# A helical minibinder for a Perciformes V-set protein

The target was an immunoglobulin V-set domain-containing protein from Perciformes: MESKGSMLKLSLCHLLLSFSVSSAGSFVVNVTQSWYHAEENHNISLEWMFPTSTDPSPNALYVSCEMLINQTHSLMFHLYEGVEVPELQDKRFAGRVQWDKDVLREGRLRLHISRLQTNDSGLYWCEVDTSYGKNYKECHLNVTAVKDR

The starting binder had 94 residues: DLERRLRRLMRRIARAIFGDEYSEDEVDRLADRIVEIILRKIEAIKRGEAPESGEREFRRRVRSFIKRALDEFSGEDRDAARELYYVIMRLLDQ

Structure prediction before any mutation:
Amino acid sequence: MESKGSMLKLSLCHLLLSFSVSSAGSFVVNVTQSWYHAEENHNISLEWMFPTSTDPSPNALYVSCEMLINQTHSLMFHLYEGVEVPELQDKRFAGRVQWDKDVLREGRLRLHISRLQTNDSGLYWCEVDTSYGKNYKECHLNVTAVKDR
Amino acid sequence: DLERRLRRLMRRIARAIFGDEYSEDEVDRLADRIVEIILRKIEAIKRGEAPESGEREFRRRVRSFIKRALDEFSGEDRDAARELYYVIMRLLDQ
């Protein structure tokens, strides 16, 4: 299912991930909705929430958001030390994902996906790694075809 | 030195991976940022600031990436991937 270059890029992404830790167990990542519904060719906003302090260091913020369908992982959004790394994004999302930098310091990861297609349907999950902890949360996106007529 | 070699090798590798999709300037900036991340991880490991098993995990991820690169690259790109492995491991072992 994945192209030759996609596996190499995924391996590179794994190399760059923060260390795995047994974090203190109270760091919780939530979503605003467990299921999102949209029609094709429309836009949607997915939002995850996580704990923050009043002044978190941007240099300690790592985010990796992936789409999973049929055991295929497609990277949607990647943030290393507070800076987006769009070059690692799967081409299927190219030009279609925007994020709100301003709300990130409030512990809200808001991603806008535009020009939705039915094959964007699937399981989406984000791992958030901060100086206060690391965790992940998933949600589902269901994109339905627009009835033609 | 080893850090300078790491930067040159990563730029070559990143061009092999991303060169068809991004400009040379974009790829070089990405490569430089990847090097910065790698060097920070190496420093954390060497200073004892990485979590338990963090060094073993990092070494495993490096080997996995390099193995994939050796499988997909040929010629001088494959040679660069092999050299990248040795440079990273020497930086860890200093």

The site spanned the target's helical segment from K4 to L16, the following loop through V21, a strand face including H73, H78 and W125, and the stretch from Y80 to Q89. All structures and outcomes were computed, with effects on binding predicted from modelled interfaces rather than measured.

The starting design, which could not be placed reliably on the target, was the first running best. Edits refer to the binder and carried forward only where stated.

## Binder helices 2, 3 and 4

In step 1, the R33H, F65E, A69V variant was predicted to recognize the target more poorly than the running best. These edits to helices 2 and 3 included replacing an aromatic ring with a charge, but neither design docked convincingly, so contacts offered no explanation.

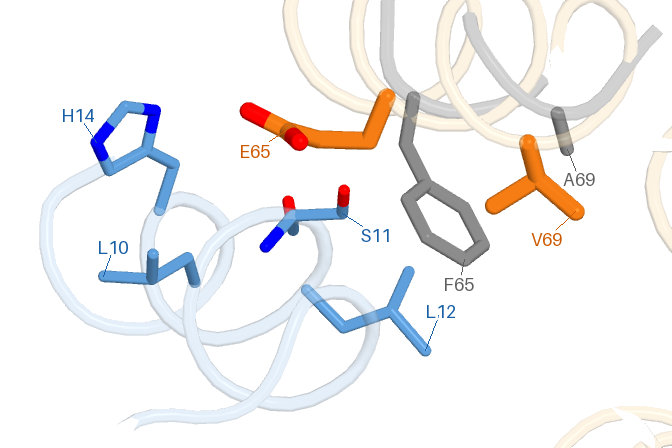
F65E and A69V near target L10, S11, L12 and H14, with the old binder overlaid on the new pose, old side chains gray, new ones orange and target residues blue. Each close-up shows one of several predicted models, with close polar atoms joined by dashes; some don't hold up in repeat predictions, and the text doesn't count them.

With R40F, F58I and F65Y in place in step 2, the binder underperformed the running best in prediction. Helix 2 gained a ring, while helix 3 lost one and gained a hydroxyl. The pose remained uncertain and the cause unresolved.

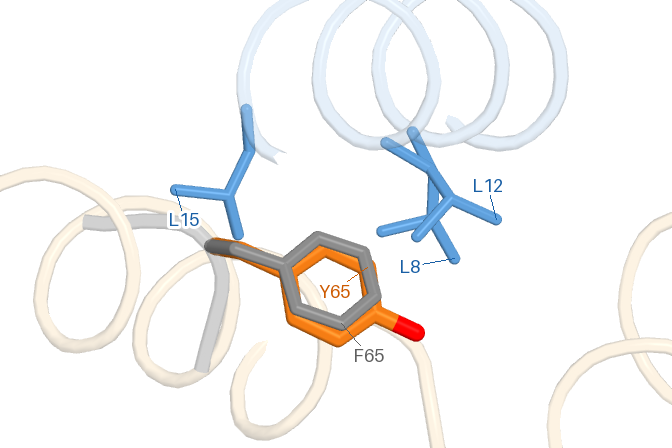
F65Y near target L8, L12 and L15, with the old binder overlaid on the new pose.

In step 3, the S64D, Y86F variant's predicted engagement with the target intensified, and both edits carried forward. A credible pose emerged, with D64 on helix 3 against target Y80 and F86 on helix 4 grazing target E87, L88 and Q89. Removing the hydroxyl may have suited the nonpolar leucine, though neither edit was tested alone.

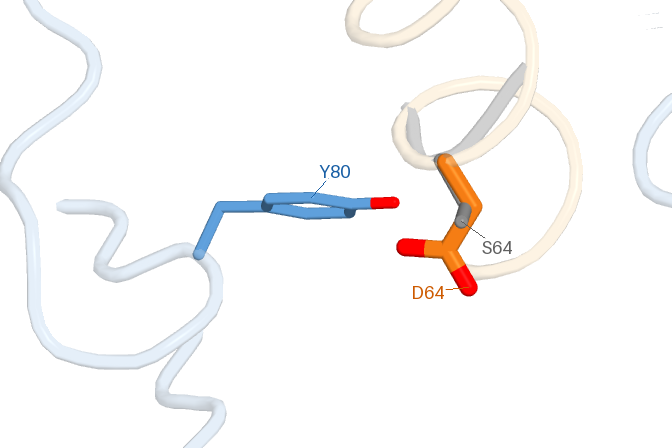
S64D beside target Y80, with the old binder overlaid on the new pose.

## Around the target's helical segment and loop

E55N, E57A and R82S, applied in step 4, yielded a binder predicted to be looser, with no dependable pose. Binder E55 had only brushed target H73, but E57 had hydrogen-bonded to target S20, and R82 to the backbone of target E87. Alanine cannot make side-chain hydrogen bonds, and serine probably lacked arginine's reach.

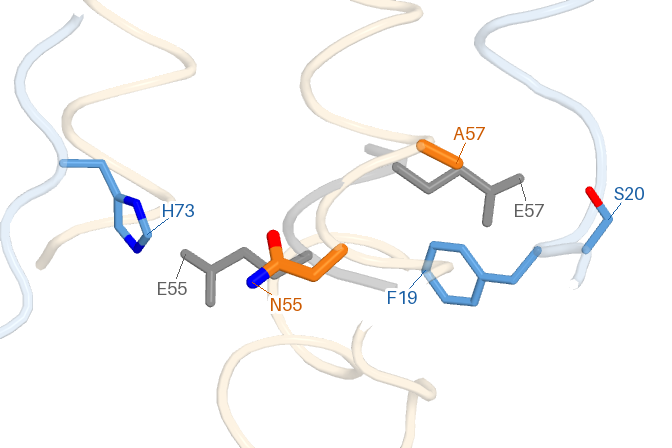
E57A and E55N with target F19, S20 and H73.

In step 5, the F58W, R61M variant's predicted recognition was poorer than that of the running best, and its placement became uncertain. Binder F58 had rested on target L15, while R61 had hydrogen-bonded to the backbone of target H14, L17 and S18. Methionine cannot donate those bonds, and the larger tryptophan may also have fitted badly.

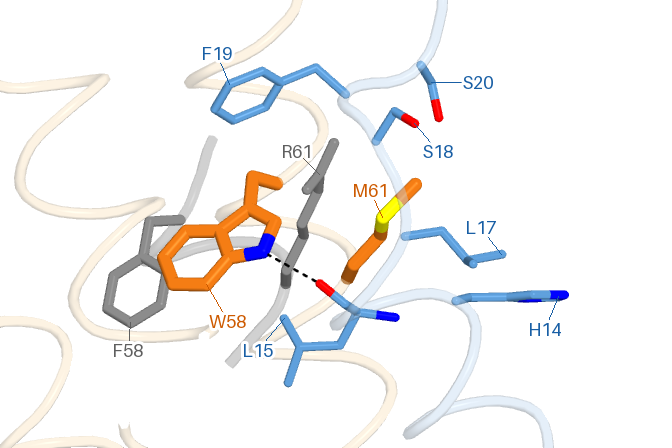
R61M and F58W with target H14, L15, L17, S18, F19 and S20.

With D64Y, F65M and F86Y in step 6, the binder was predicted to underperform the running best by a wide margin. The pose dissolved. Binder F65 had nestled among target L8, S11, L12 and L15, a largely nonpolar patch that flexible methionine might fill less well. The edits also enlarged the residue facing target Y80 and restored the hydroxyl near target L88, so the cause was ambiguous.

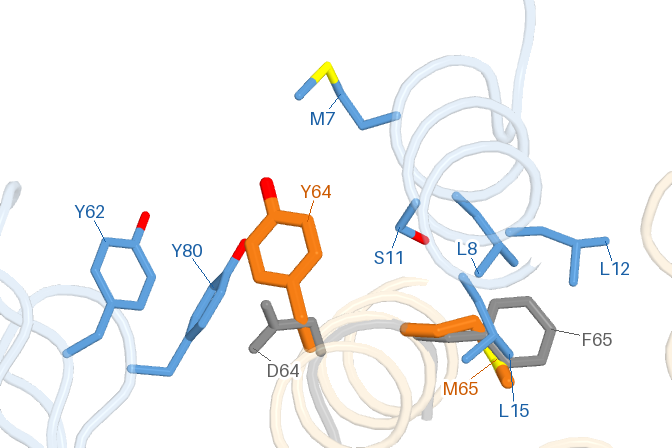
F65M and D64Y with target M7, L8, S11, L12, L15, Y62 and Y80.

In step 7, the A50S, A69F variant's predicted engagement faded, leaving no settled pose. The binder's loop residue A50 had lain against target F19, and A69 had just reached target L8. Added polarity at the first site or added bulk at the second could have disturbed these nonpolar contacts.

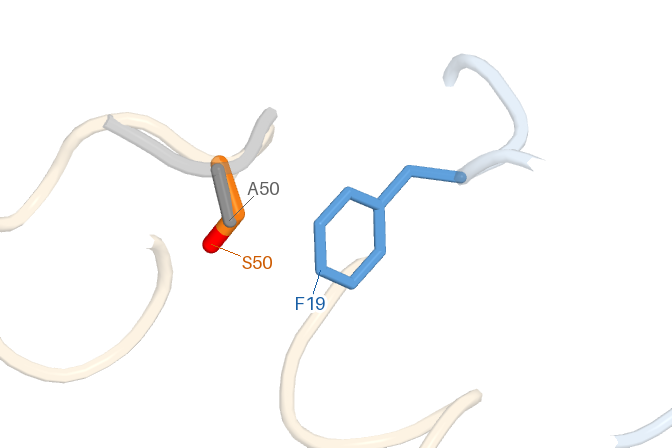
A50S near target F19, with the variant overlaid on the earlier design's pose.

## The strand face and the Y80 region

K41Q, R63K and K67A, applied in step 8, yielded a binder predicted to be tighter, and all carried forward. On helix 2, Q41 hydrogen-bonded to the backbone of target L16, whereas lysine had bonded to target L17 and touched target L16 and F19. Binder K63 kept the hydrogen bond to target S64 and salt bridge to target E66, but lost target L75 and L88. Binder A67 retained target Y80 and lost V85.

Elsewhere, binder F65 gained a backbone hydrogen bond to target S11, R60 reached target D129, and E57 shifted from target S20 to F19. These mixed changes did not clearly explain the gain.

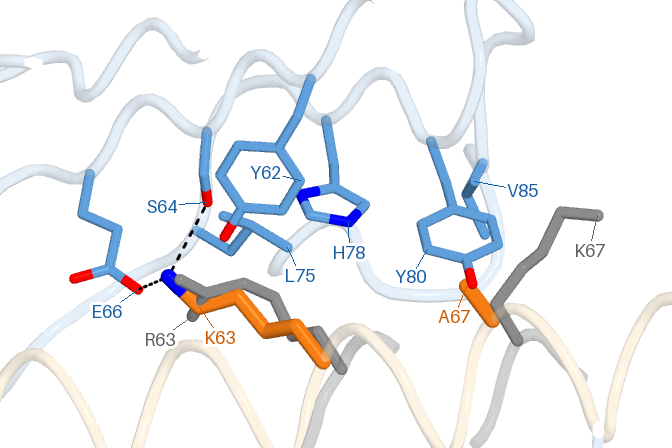
R63K and K67A with target Y62, S64, E66, L75, H78, Y80 and V85.

In step 9, the R56I, F86V variant's predicted recognition was much poorer than that of the running best. Binder R56 had lain across target W125 and Y136, and F86 against target L88. The shorter, branched replacements may have covered these surfaces less well, and no reliable pose remained.

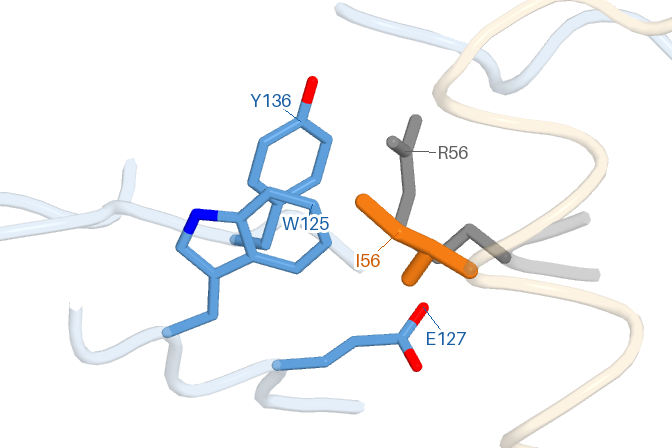
R56I with target W125, E127 and Y136.

With K63R, R68E and F86Y in step 10, the binder fell far short of the running best in prediction and lost its defined placement. Binder R68 had formed a salt bridge with target E81, which glutamate would probably repel. The other edits restored earlier residues facing target E66 and L88, and could also have contributed.

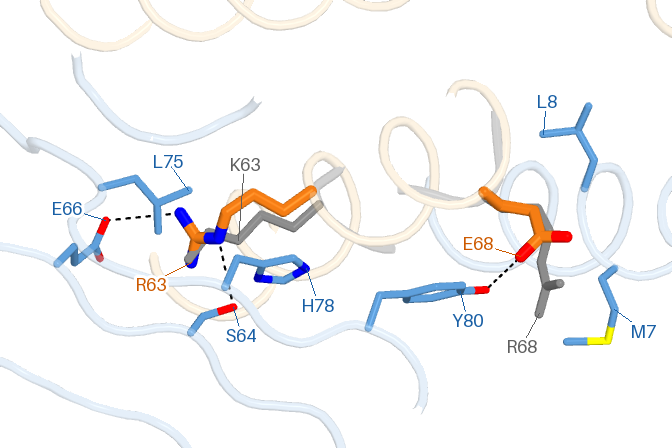
K63R and R68E with target M7, L8, S64, E66, L75, H78 and Y80.

In step 11, the A44Q, D71K variant's predicted engagement intensified greatly, and both edits carried forward. Binder Q44 reached target F19, which alanine had not consistently touched, and Q41 added contacts with target L17 and F19. On helix 3, D71 had paired with target K4, whereas K71 lay along target Y80 and formed a salt bridge with E81. Lysine plausibly suited this spot by offering both a nonpolar stem and a positive tip.

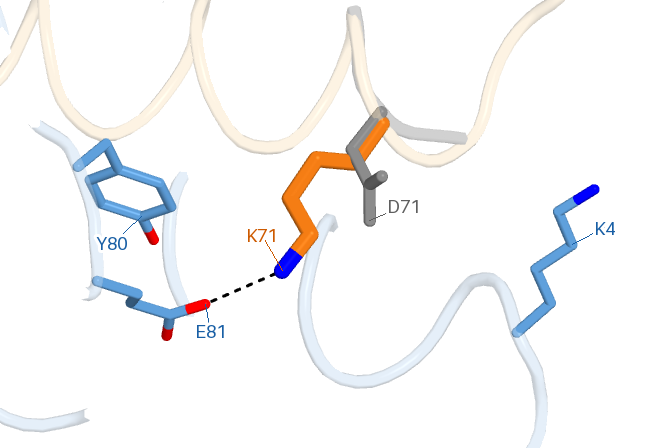
D71K with target K4, Y80 and E81.

I34V, R56I and F86V, applied in step 12, yielded a binder predicted to be looser, although a pose survived. Binder V34 kept target L16 but lost L12, and V86 no longer reached target L88, suggesting that both were too short. Binder I56 touched target W125 as well as Y136, so isoleucine could reach these rings after all. Binder K71 lost contact with target Y80.

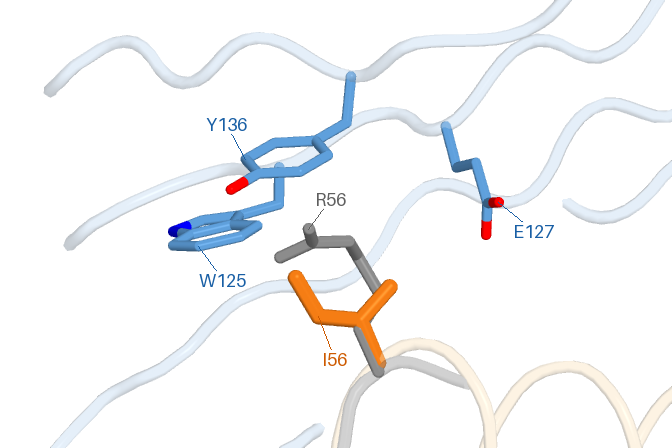
R56I beside target W125, E127 and Y136.

## Across the binder's helix 3 and its flanks

In step 13, the E57D, F73Y, Y85F variant's predicted recognition was about equal to that of the running best, which stayed unchanged. Binder D57 still hydrogen-bonded to target S20, Y73 still touched target L8, and F85 still met target L88. These conservative swaps preserved their partners, though nearby backbone hydrogen bonds rearranged.

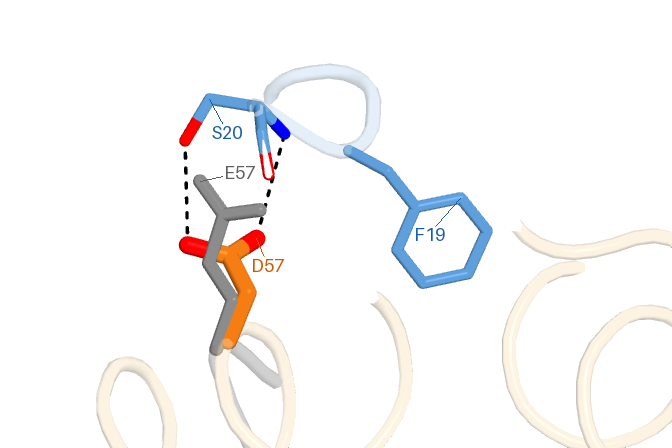
E57D with target F19 and S20.

With Q41R, K63Y and K71D in step 14, the binder was predicted to underperform the running best severely. Binder R41 kept glutamine's contacts. Binder Y63 touched more of the strand face but traded the salt bridge with target E66 for a hydrogen bond. Binder D71 gave up target Y80 and E81 and only skimmed K4. The lost charge pairs probably outweighed the added packing.

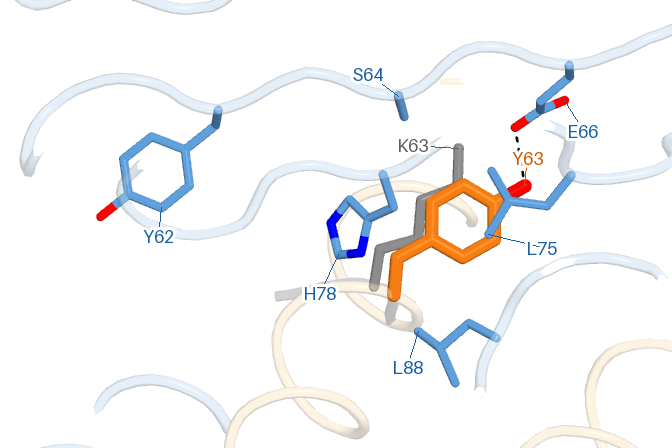
K63Y with target Y62, S64, E66, L75, H78 and L88.

In step 15, the R47N, F58Y, R68Q variant's predicted engagement intensified, and all three edits carried forward. Binder position 47 had no consistent partner before or after. Binder Y58 kept target L15 and added F19. Binder Q68 stayed against target M7, L8 and Y80, exchanging the salt bridge with target E81 for a hydrogen bond to Y80. With binder K71 already pairing with that glutamate, a neutral residue may have sufficed. Binder P51 also reached target V21.

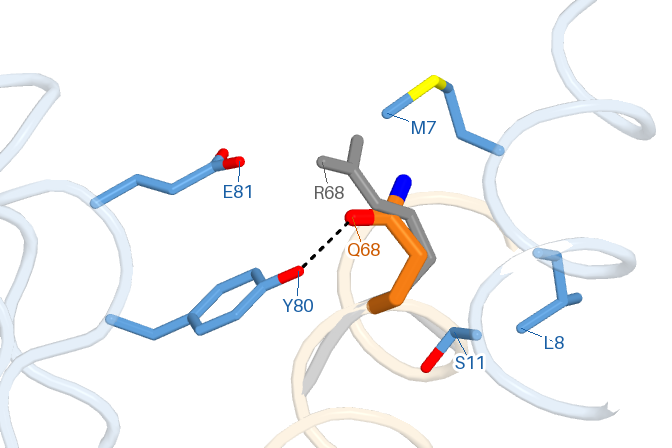
R68Q with target M7, L8, S11, Y80 and E81.

R56D and F86W, applied in step 16, yielded a binder predicted to be much looser. Binder D56 kept target W125 but lost arginine's packing and hydrogen bond with target Y136. Binder W86 moved off target L88 onto Q89 and D90, perhaps because its larger ring did not fit beside the leucine.

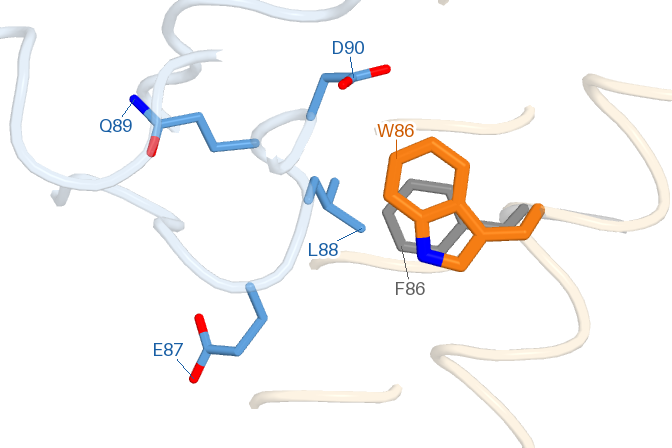
F86W with target E87, L88, Q89 and D90.

In step 17, the I37W, R59T, A69V variant's predicted recognition was far poorer than that of the running best. Binder T59 lost arginine's hydrogen bond and packing with target H73, while V69 kept target L8. Binder W37 stayed on target L16 and gained a hydrogen bond to its backbone, but Q41 lost its bonds to target L15 and L16, possibly through crowding.

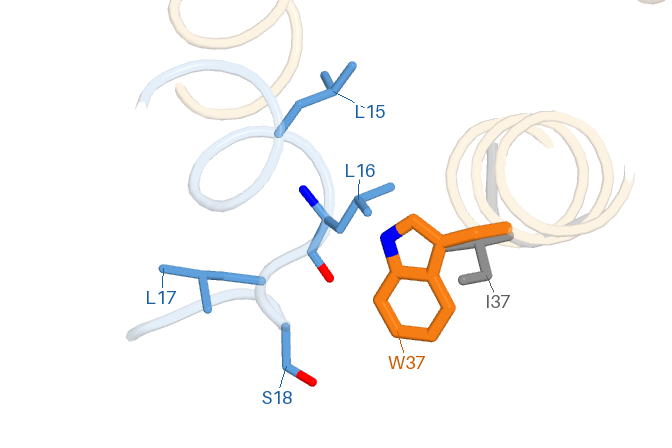
I37W with target L15, L16, L17 and S18.

## The whole interface

The best design came from step 15. It had a confidently modelled interface and was predicted to bind far better than the start, carrying K41Q, A44Q, R47N, F58Y, R63K, S64D, K67A, R68Q, D71K and Y86F.

Its sequence was: DLERRLRRLMRRIARAIFGDEYSEDEVDRLADRIVEIILRQIEQIKNGEAPESGEREYRRRVKDFIAQALKEFSGEDRDAARELYFVIMRLLDQ

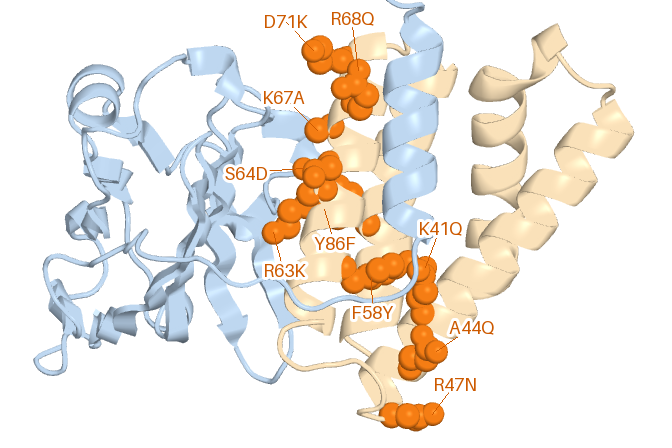
The final complex, with the target pale blue, the binder pale orange and side chains differing from the start as orange spheres.

Because edits came in groups, preferences at single positions remained inferences. The predictions favored nonpolar cover for target L8, L12, L15 and L16 from binder I34, I37 and F65, with Y58, Q44 and A50 around target F19 and F86 against target L88. They favored long hydrogen-bond donors at binder 41 and 61 for the target backbone from H14 to S18, and arginines at 56 and 59 for target Y136 and H73. Lysines at binder 63 and 71 matched target E66 and E81, while Q68 suited target Y80.

The predictions disfavored variants with acids at binder 56, 68 or 71, shorter side chains at 34, 59 or 82, tryptophan at 37 or 58, or replacements for F65 and F86. Conservative swaps at binder 57, 73 and 85 appeared tolerated.